The target was an ArsR family transcriptional regulator from the Asgard group of archaea, possibly a single domain of the full protein.

Target sequence: MPGMKEKLDRSEAILKKKRNTRQGLKMRNKILKYLFEAETHRATAPEIAENIDESYRVVTYHLSNMLQEKVVEKEKHSHINIWKITGLGQQTIRKWIEQNSKKD

Its site combined helical residues (P46, E47, E50, N51, Y56), strand residues (K76, I80, N81, I82) and loop residues (T44, E54, S55, S78, H79). A 92-residue minibinder faced this surface with its first two helices.

Starting binder: SEEEVREARRIVRRRFRERREDYIRFLRDEVASAAAEALARGEVTEEEIEDRLYDAARYLILAILRKNGLKPPAKDELRLLVAETIAWMREQ

Predicted complex (target, then binder):
């Protein structure tokens, strides 16, 4: 059986995962909201990063994860990636916007 | 105008100083991607690498200007702003 120290270590790891998931969801929603509201539903990572006031590193990390979740797509244009929100991504952020509008 | 370009330069340099490591990483990653793509084709040219650096810096500068409410400079002015920013950054 695991000892007291091992139980505490696992509990701390679980709490860290929950906190990271909440912050990660906030970041993904900021990115999706920006893309959804963009005229062409498209933006480069620098454009996103500057407009939501986050680092390029954080933005590209989440864009990569969101690509795997199929809420964004990647288009190559003029030697840089253009990120586009998908229909699934639009459904996701539309629900979030509606929920936040009711609270506000 | 010269005044608009001067303001754009000031804002771009201020932002590059504030987030230097993040911007250097972005530019370095874009150049590394270009080098990897060219190697996969069997040839890497310095011109292709410089074109990728230029395009990456251009997109970054345009994003900075847009965030600060500035219209993009005219094509020729933008070209010069991007080139001088790259040169300035290399001197740092």
């Amino acid at each position: 059986m695991p000892g007291m120290k091992e139980k505490l270590d696992r509990s701390e790891a679980i709490l860290k995962k929950k906190r990271n998931t909440r912050q990660g969801l906030k970041m993904r929603n900021k990115i999706l909201k920006y893309l959804f509201e963009a005229e062409t539903h498209r933006a480069t990572a620098p454009e996103i990063a500057e407009n939501i006031d986050e680092s390029y590193r954080v933005v590209t990390y989440h864009l990569s994860n969101m690509l795997q979740e199929k809420v964004v797509e990647k288009e190559k244009h003029s030697h840089i990636n253009i990120w586009k929100i998908t229909g699934l991504g639009q459904q996701t952020i539309r629900k979030w916007i509606e929920q936040n509008s009711k609270k506000d | 105008s010269e005044e608009e370009v001067r303001e754009a330069r000031r804002i771009v340099r201020r932002r590059f100083r504030e987030r230097r490591e993040d911007y250097i990483r972005f530019l370095r990653d874009e150049v590394a991607s270009a080098a990897a793509e060219a190697l996969a084709r069997g040839e890497v040219t310095e011109e292709e690498i410089e074109d990728r650096l230029y395009d990456a810096a251009r997109y970054l500068i345009l994003a900075i200007l847009r965030k600060n409410g500035l219209k993009p400079p005219a094509k020729d002015e933008l070209r010069l702003l991007v080139a001088e920013t790259i040169a300035w950054m290399r001197e740092q």

All structures and binding effects here came from computation rather than measurement. Substitutions always refer to the binder, and each variant was built on and compared with the reference, the best design up to that point.

What Y23->H/F26->I/D29->L did, basically, was sharply reduce predicted binding. On helix 1, Y23 had hydrogen-bonded to the target's E50, F26 had rested against its P46 and Y56, and D29 had grazed Y56. The variant had no reliable pose. Replacing two large aromatic side chains may have removed important support, but no single substitution could be blamed.

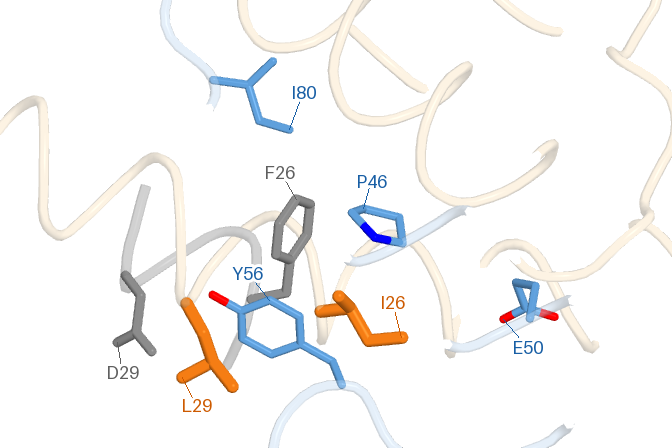
F26->I/D29->L laid onto the earlier design's pose near target P46, E50, Y56 and I80, with old side chains gray, new ones orange and target residues blue. Here and below, any dashes link polar atoms that lie close in one sampled model; the text counts only contacts that most of the models share.

Our model suggested that E30->D hindered recognition of the target. Aspartate kept the charge of this helix 1 residue with one methylene less reach, and the complex could not be placed confidently. Since E30 had only brushed the target's Y56 and H79, its contacts did not explain the loss.

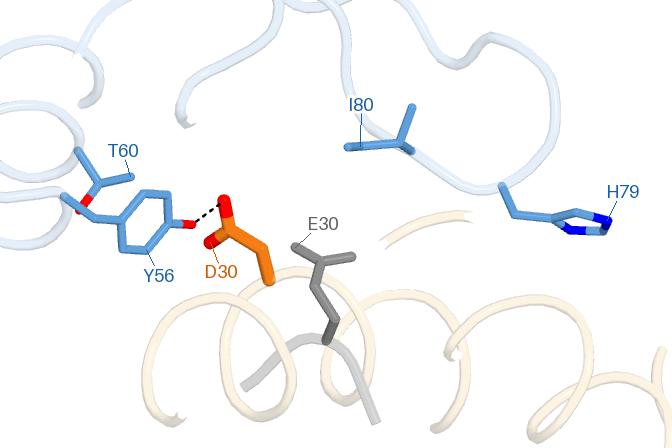
E30->D beside target Y56, H79 and I80.

Checked computationally, D22->E/E30->D looked like a major downgrade, again without a dependable pose. D22, on helix 1, had lain against target S55 and Y56 and hydrogen-bonded to the backbone of Y56 and R57. The pair fared worse than E30->D alone, suggesting that a longer acid fitted this backbone site poorly.

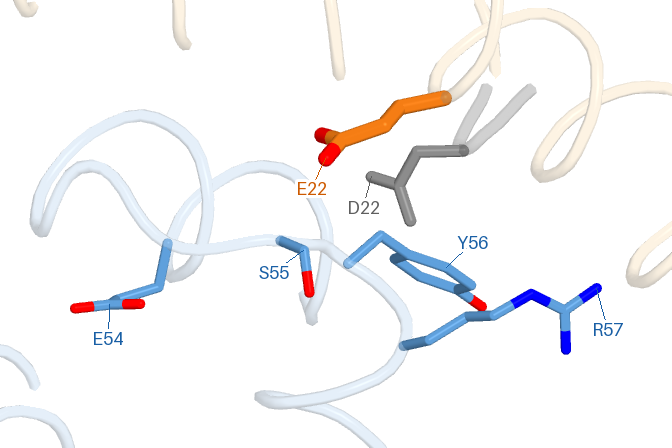
D22->E beside target S55, Y56 and R57.

Relative to the reference, D22->H greatly weakened the predicted association and left the pose uncertain. This variant isolated position 22. A short carboxylate is well suited to accepting hydrogen bonds from backbone NH groups, and the bulkier, mostly neutral imidazole probably could not reproduce that arrangement.

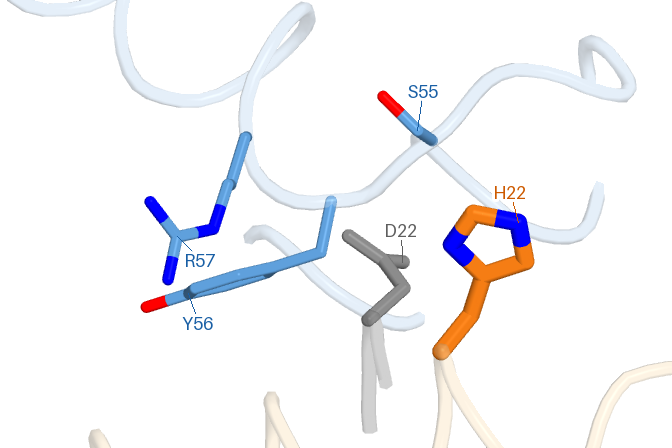
D22->H beside target S55, Y56 and R57.

The R52->M variant outperformed the reference in the model. On helix 2, R52 had packed against target H79 and hydrogen-bonded to its backbone, but had also held a positive charge near target K76. Methionine kept the packing, and relief from repulsion plausibly outweighed the lost hydrogen bond. The binder's D55 and L60 also gained packing on target S78 and P46, respectively. This variant became the reference.

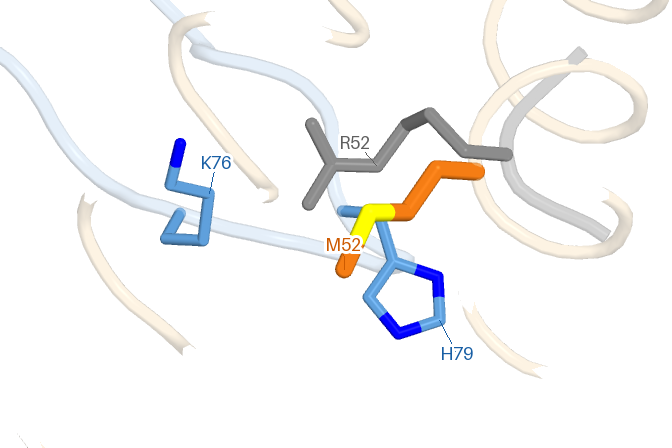
R52->M beside target K76 and H79.

The effect of E21->A/F26->Y was to boost predicted binding. Position 21 on helix 1 had no lasting target contact in either form, while Y26 preserved the aromatic packing on target P46 and Y56. Further along that helix, E30 and S33 gained hydrogen bonds to target N81 and K76, respectively. The helix may have settled better, though neither substitution was tested alone. Both were carried forward.

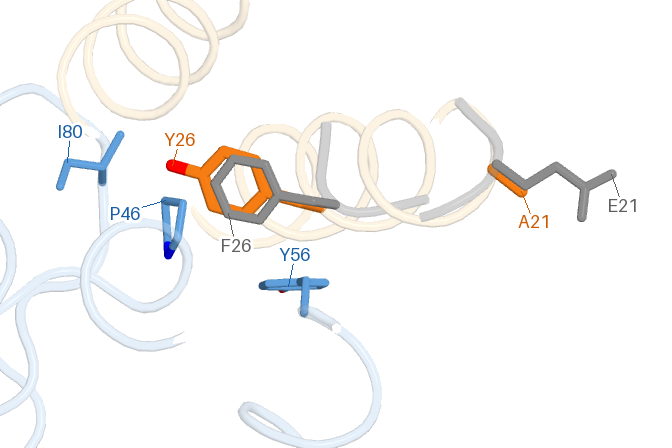
E21->A/F26->Y with target P46, Y56 and I80.

According to our model, D55->E/K67->R did not appreciably affect recognition. On helix 2, E55 kept its packing on target I80 but gave up D55's contacts with S78 and H79. R67 added a hydrogen bond to the target's E50 backbone and salt bridges to E50 and D53, while the binder's L60 and A63 lost contact with target P46. Gains and losses may have cancelled, and the reference stayed.

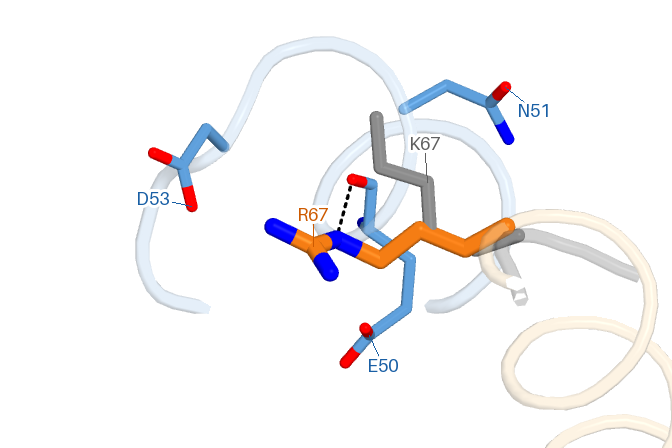
K67->R beside target E50, N51 and D53.

On computational inspection, D55->E/R66->K/K67->R looked like a wash. K66, on helix 2, retained the salt bridge to target E47 and added a hydrogen bond to target Y34. R67 reached the target's D53, while E55 packed on its S78 and I80 without the hydrogen bond to H79. All three substitutions preserved charge, perhaps explaining the tolerance, and none was kept.

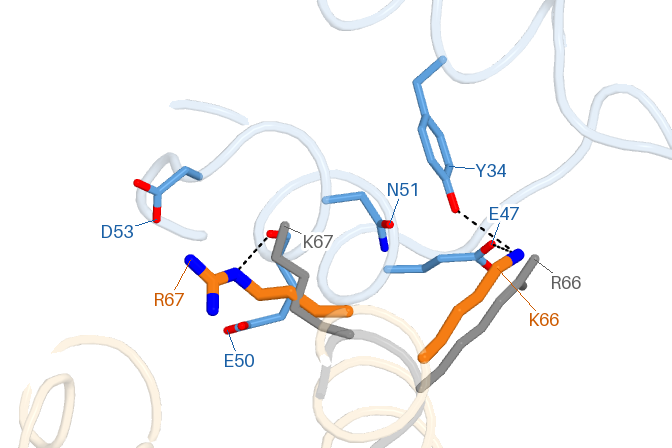
R66->K/K67->R beside target Y34, E47, E50 and D53.

Compared with the reference, K67->R alone left the predicted association essentially unaltered and was not adopted. Arginine again bonded to the target's E50 backbone and formed salt bridges with E50 and D53, while the binder's I64 lost its packing on E50. Extra salt bridges need not add stability, because charged groups must shed water to form them.

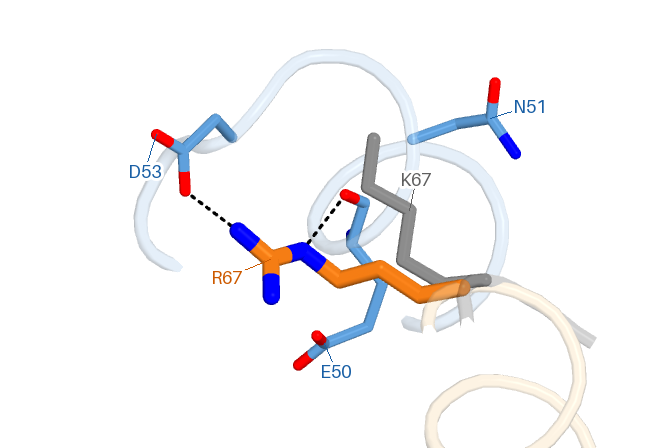
K67->R with target E50, N51 and D53.

The substitution set R19->H/M52->L fell far below the reference in predicted binding. From helix 1, R19 had formed salt bridges with target E50 and D53 and a hydrogen bond to the E54 backbone; the shorter, largely uncharged histidine held none of these. L52 still packed on target H79, although the binder's D55 lost its hydrogen bond there. Losing the arginine was the likelier cause, but was not isolated.

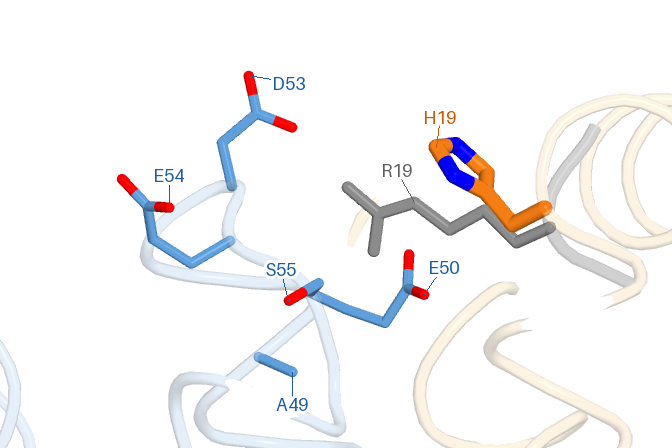
R19->H near target E50, D53 and E54.

What R15->L/D55->E/Y59->E did was reduce predicted binding. Leucine on helix 1 could not replace R15's salt bridge to target E50, and the binder's R19 lost its links to target D53 and E54. On helix 2, E59 touched target I80 but no longer T44. E55 hydrogen-bonded to target S78 and the H79 backbone, apparently too little to offset the combined loss of a positive charge and an aromatic ring.

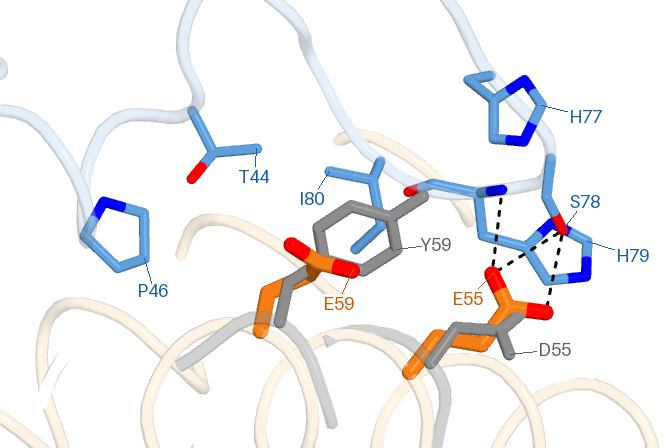
D55->E/Y59->E beside target T44, S78, H79 and I80.

Our model indicated that A34->G/L53->A/D55->E enhanced recognition. G34, on helix 1, lost alanine's packing on target H79 and only skimmed K76. Position 53, on helix 2, had no stable target contact before or after, and E55 retained only the packing on target I80. Other contacts disappeared too, so the contacts did not account for the gain. All three substitutions entered the reference.

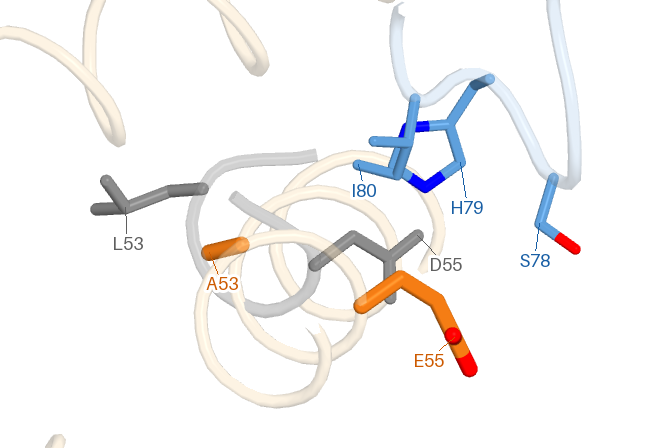
L53->A/D55->E with target S78, H79 and I80.

Evaluated computationally, Y59->E looked like a downgrade. The tyrosine had covered target T44, I80 and I82, whereas glutamate reached only I80. The binder's R15 and E55 gained polar contacts, but its R25, D29 and E30 lost contacts with target Y56 or I80. This single substitution suggested that the largely nonpolar patch preferred a broad ring to a carboxylate.

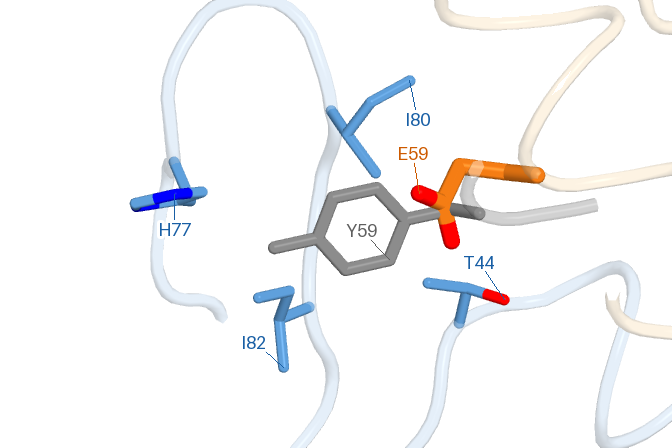
Y59->E beside target T44, I80 and I82.

Relative to the reference, R25->Q/E37->D strengthened the predicted association. Both positions lay on helix 1. Glutamine preserved the packing on target Y56 while removing a positive charge near target R57, and D37 kept the salt bridge to target K76 with less packing. Relief from repulsion was again a plausible explanation, although the two effects were not separated. This variant became the reference.

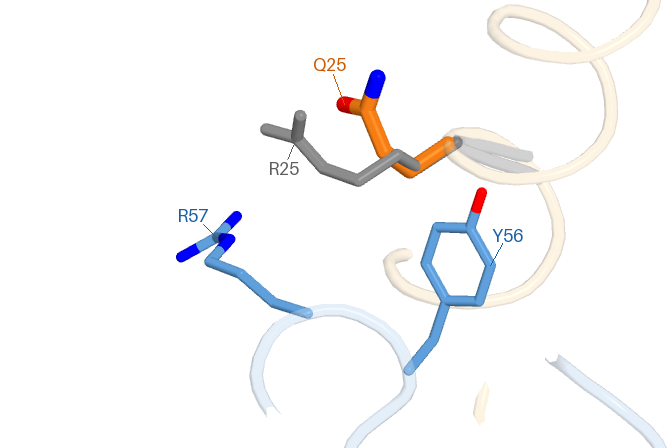
R25->Q beside target Y56 and R57.

The set Y59->E/R66->K/K67->R underperformed the reference in the model. E59 touched target T44 and I80 but lost I82, and the binder's Q25, D29 and E30 lost contacts with target Y56 or I80. K66 kept the salt bridge to target E47, and R67 added one to D53. Those two substitutions had been tolerated earlier, so suspicion fell mainly on the missing tyrosine.

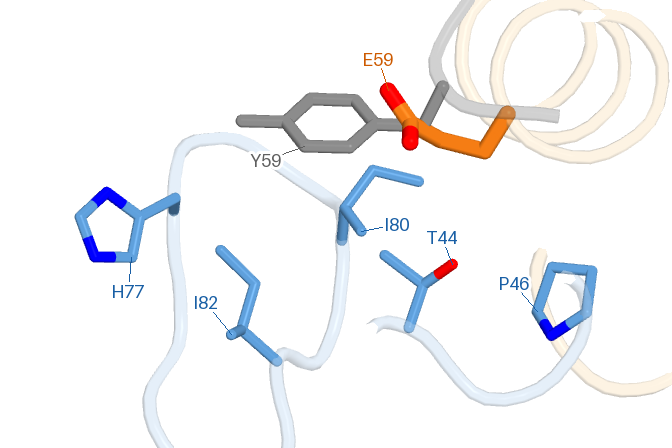
Y59->E with target T44, I80 and I82.

The effect of E30->V/K67->R was a steep drop in predicted binding. In the reference, E30 hydrogen-bonded to both the side chain and backbone of target N81; valine could only pack on I80. The binder's S33 also lost its bond to N81, while R67 made the same contacts as lysine. Since K67->R had been neutral earlier, the disrupted network around the target's N81 was the probable cause.

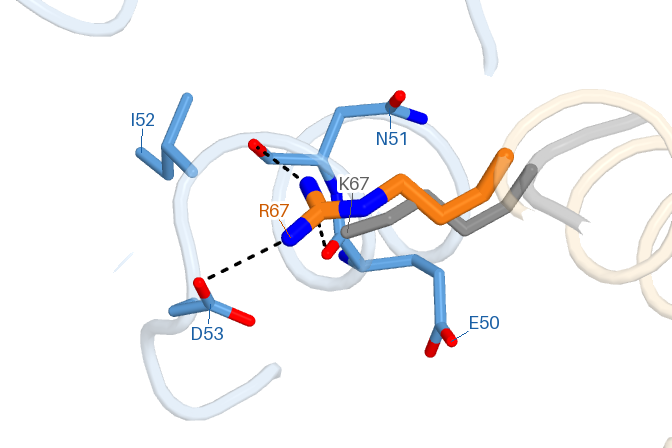
K67->R near target E50, N51 and D53.

Our model suggested that Y26->M/E30->A/Y59->E severely hindered recognition, and no credible pose emerged. The variant removed the ring against target P46 and Y56, the carboxylate bonded to N81, and the ring over T44, I80 and I82. Losing these supports across both binder helices was probably too much, though their shares could not be resolved.

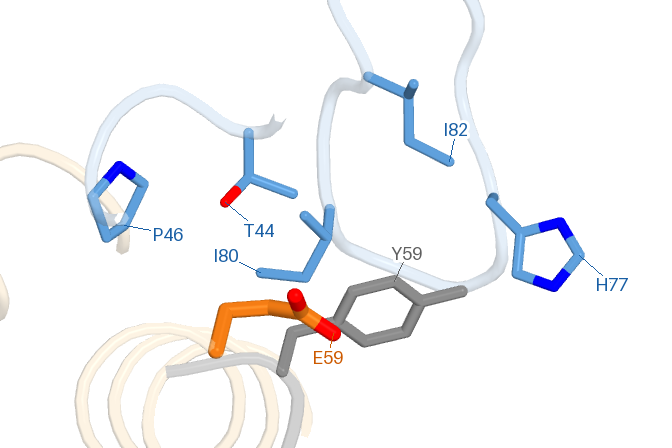
Y59->E near target T44, P46, I80 and I82.

In the calculations, D29->E/S33->F/E55->S looked like a large downgrade. E29 kept the hydrogen bond to target Y56 but lost the packing. F33 lay against target N81 without serine's hydrogen bonds to K76 and N81, and the binder's E30 lost its bond to the N81 backbone. S55 gave up target I80 and scarcely reached H79. A bulky ring may have disturbed the polar network, but it was not tested alone.

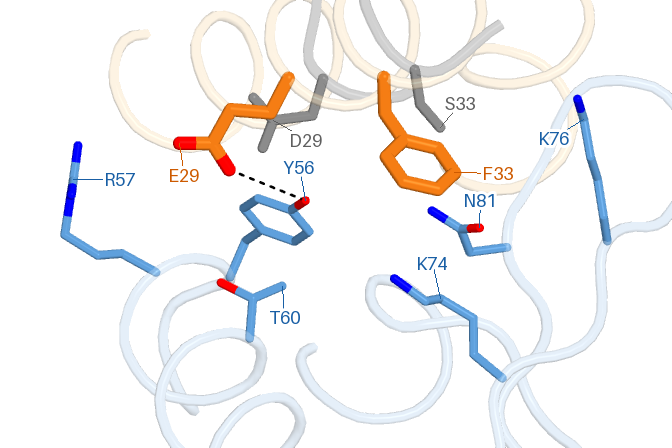
D29->E/S33->F beside target Y56, K76 and N81.

The best design overall was therefore the reference established by R25->Q/E37->D. It carried E21->A/R25->Q/F26->Y/A34->G/E37->D/R52->M/L53->A/D55->E, had a confidently modelled interface, and was predicted to bind far better than the starting design.

Final binder: SEEEVREARRIVRRRFRERRADYIQYLRDEVASGAADALARGEVTEEEIEDMAYEAARYLILAILRKNGLKPPAKDELRLLVAETIAWMREQ

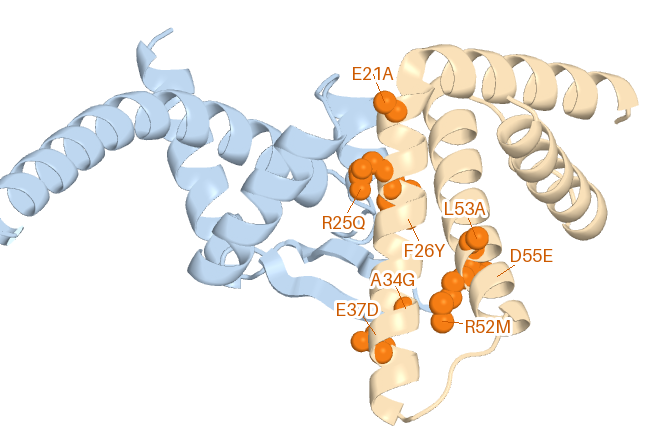
The whole final complex, with the target pale blue, the binder pale orange and side chains that differ from the start as orange spheres.

Taken together, the predictions favored two aromatic supports on the binder: position 26 against target P46 and Y56, and tyrosine at 59 over target T44, I80 and I82. They also favored polar side chains of the right reach, with aspartate at 22 for the target's Y56 backbone, glutamate at 30 for N81, serine at 33 for K76 and N81, and an acid at 37 for K76. The target's acidic E47 and E50 were best met by the binder's R15, R19 and Y23 and by either lysine or arginine at 66 and 67. Evidence was firmest at binder positions 22, 30, 52, 59 and 67, which were changed singly.

The predictions argued against positive charge at binder position 52 near target K76, and more tentatively at 25 near target R57, where neutral side chains served well. They also discouraged enlarging the binder's D22, shortening its E30, or trading its aromatic packing for a carboxylate at 59.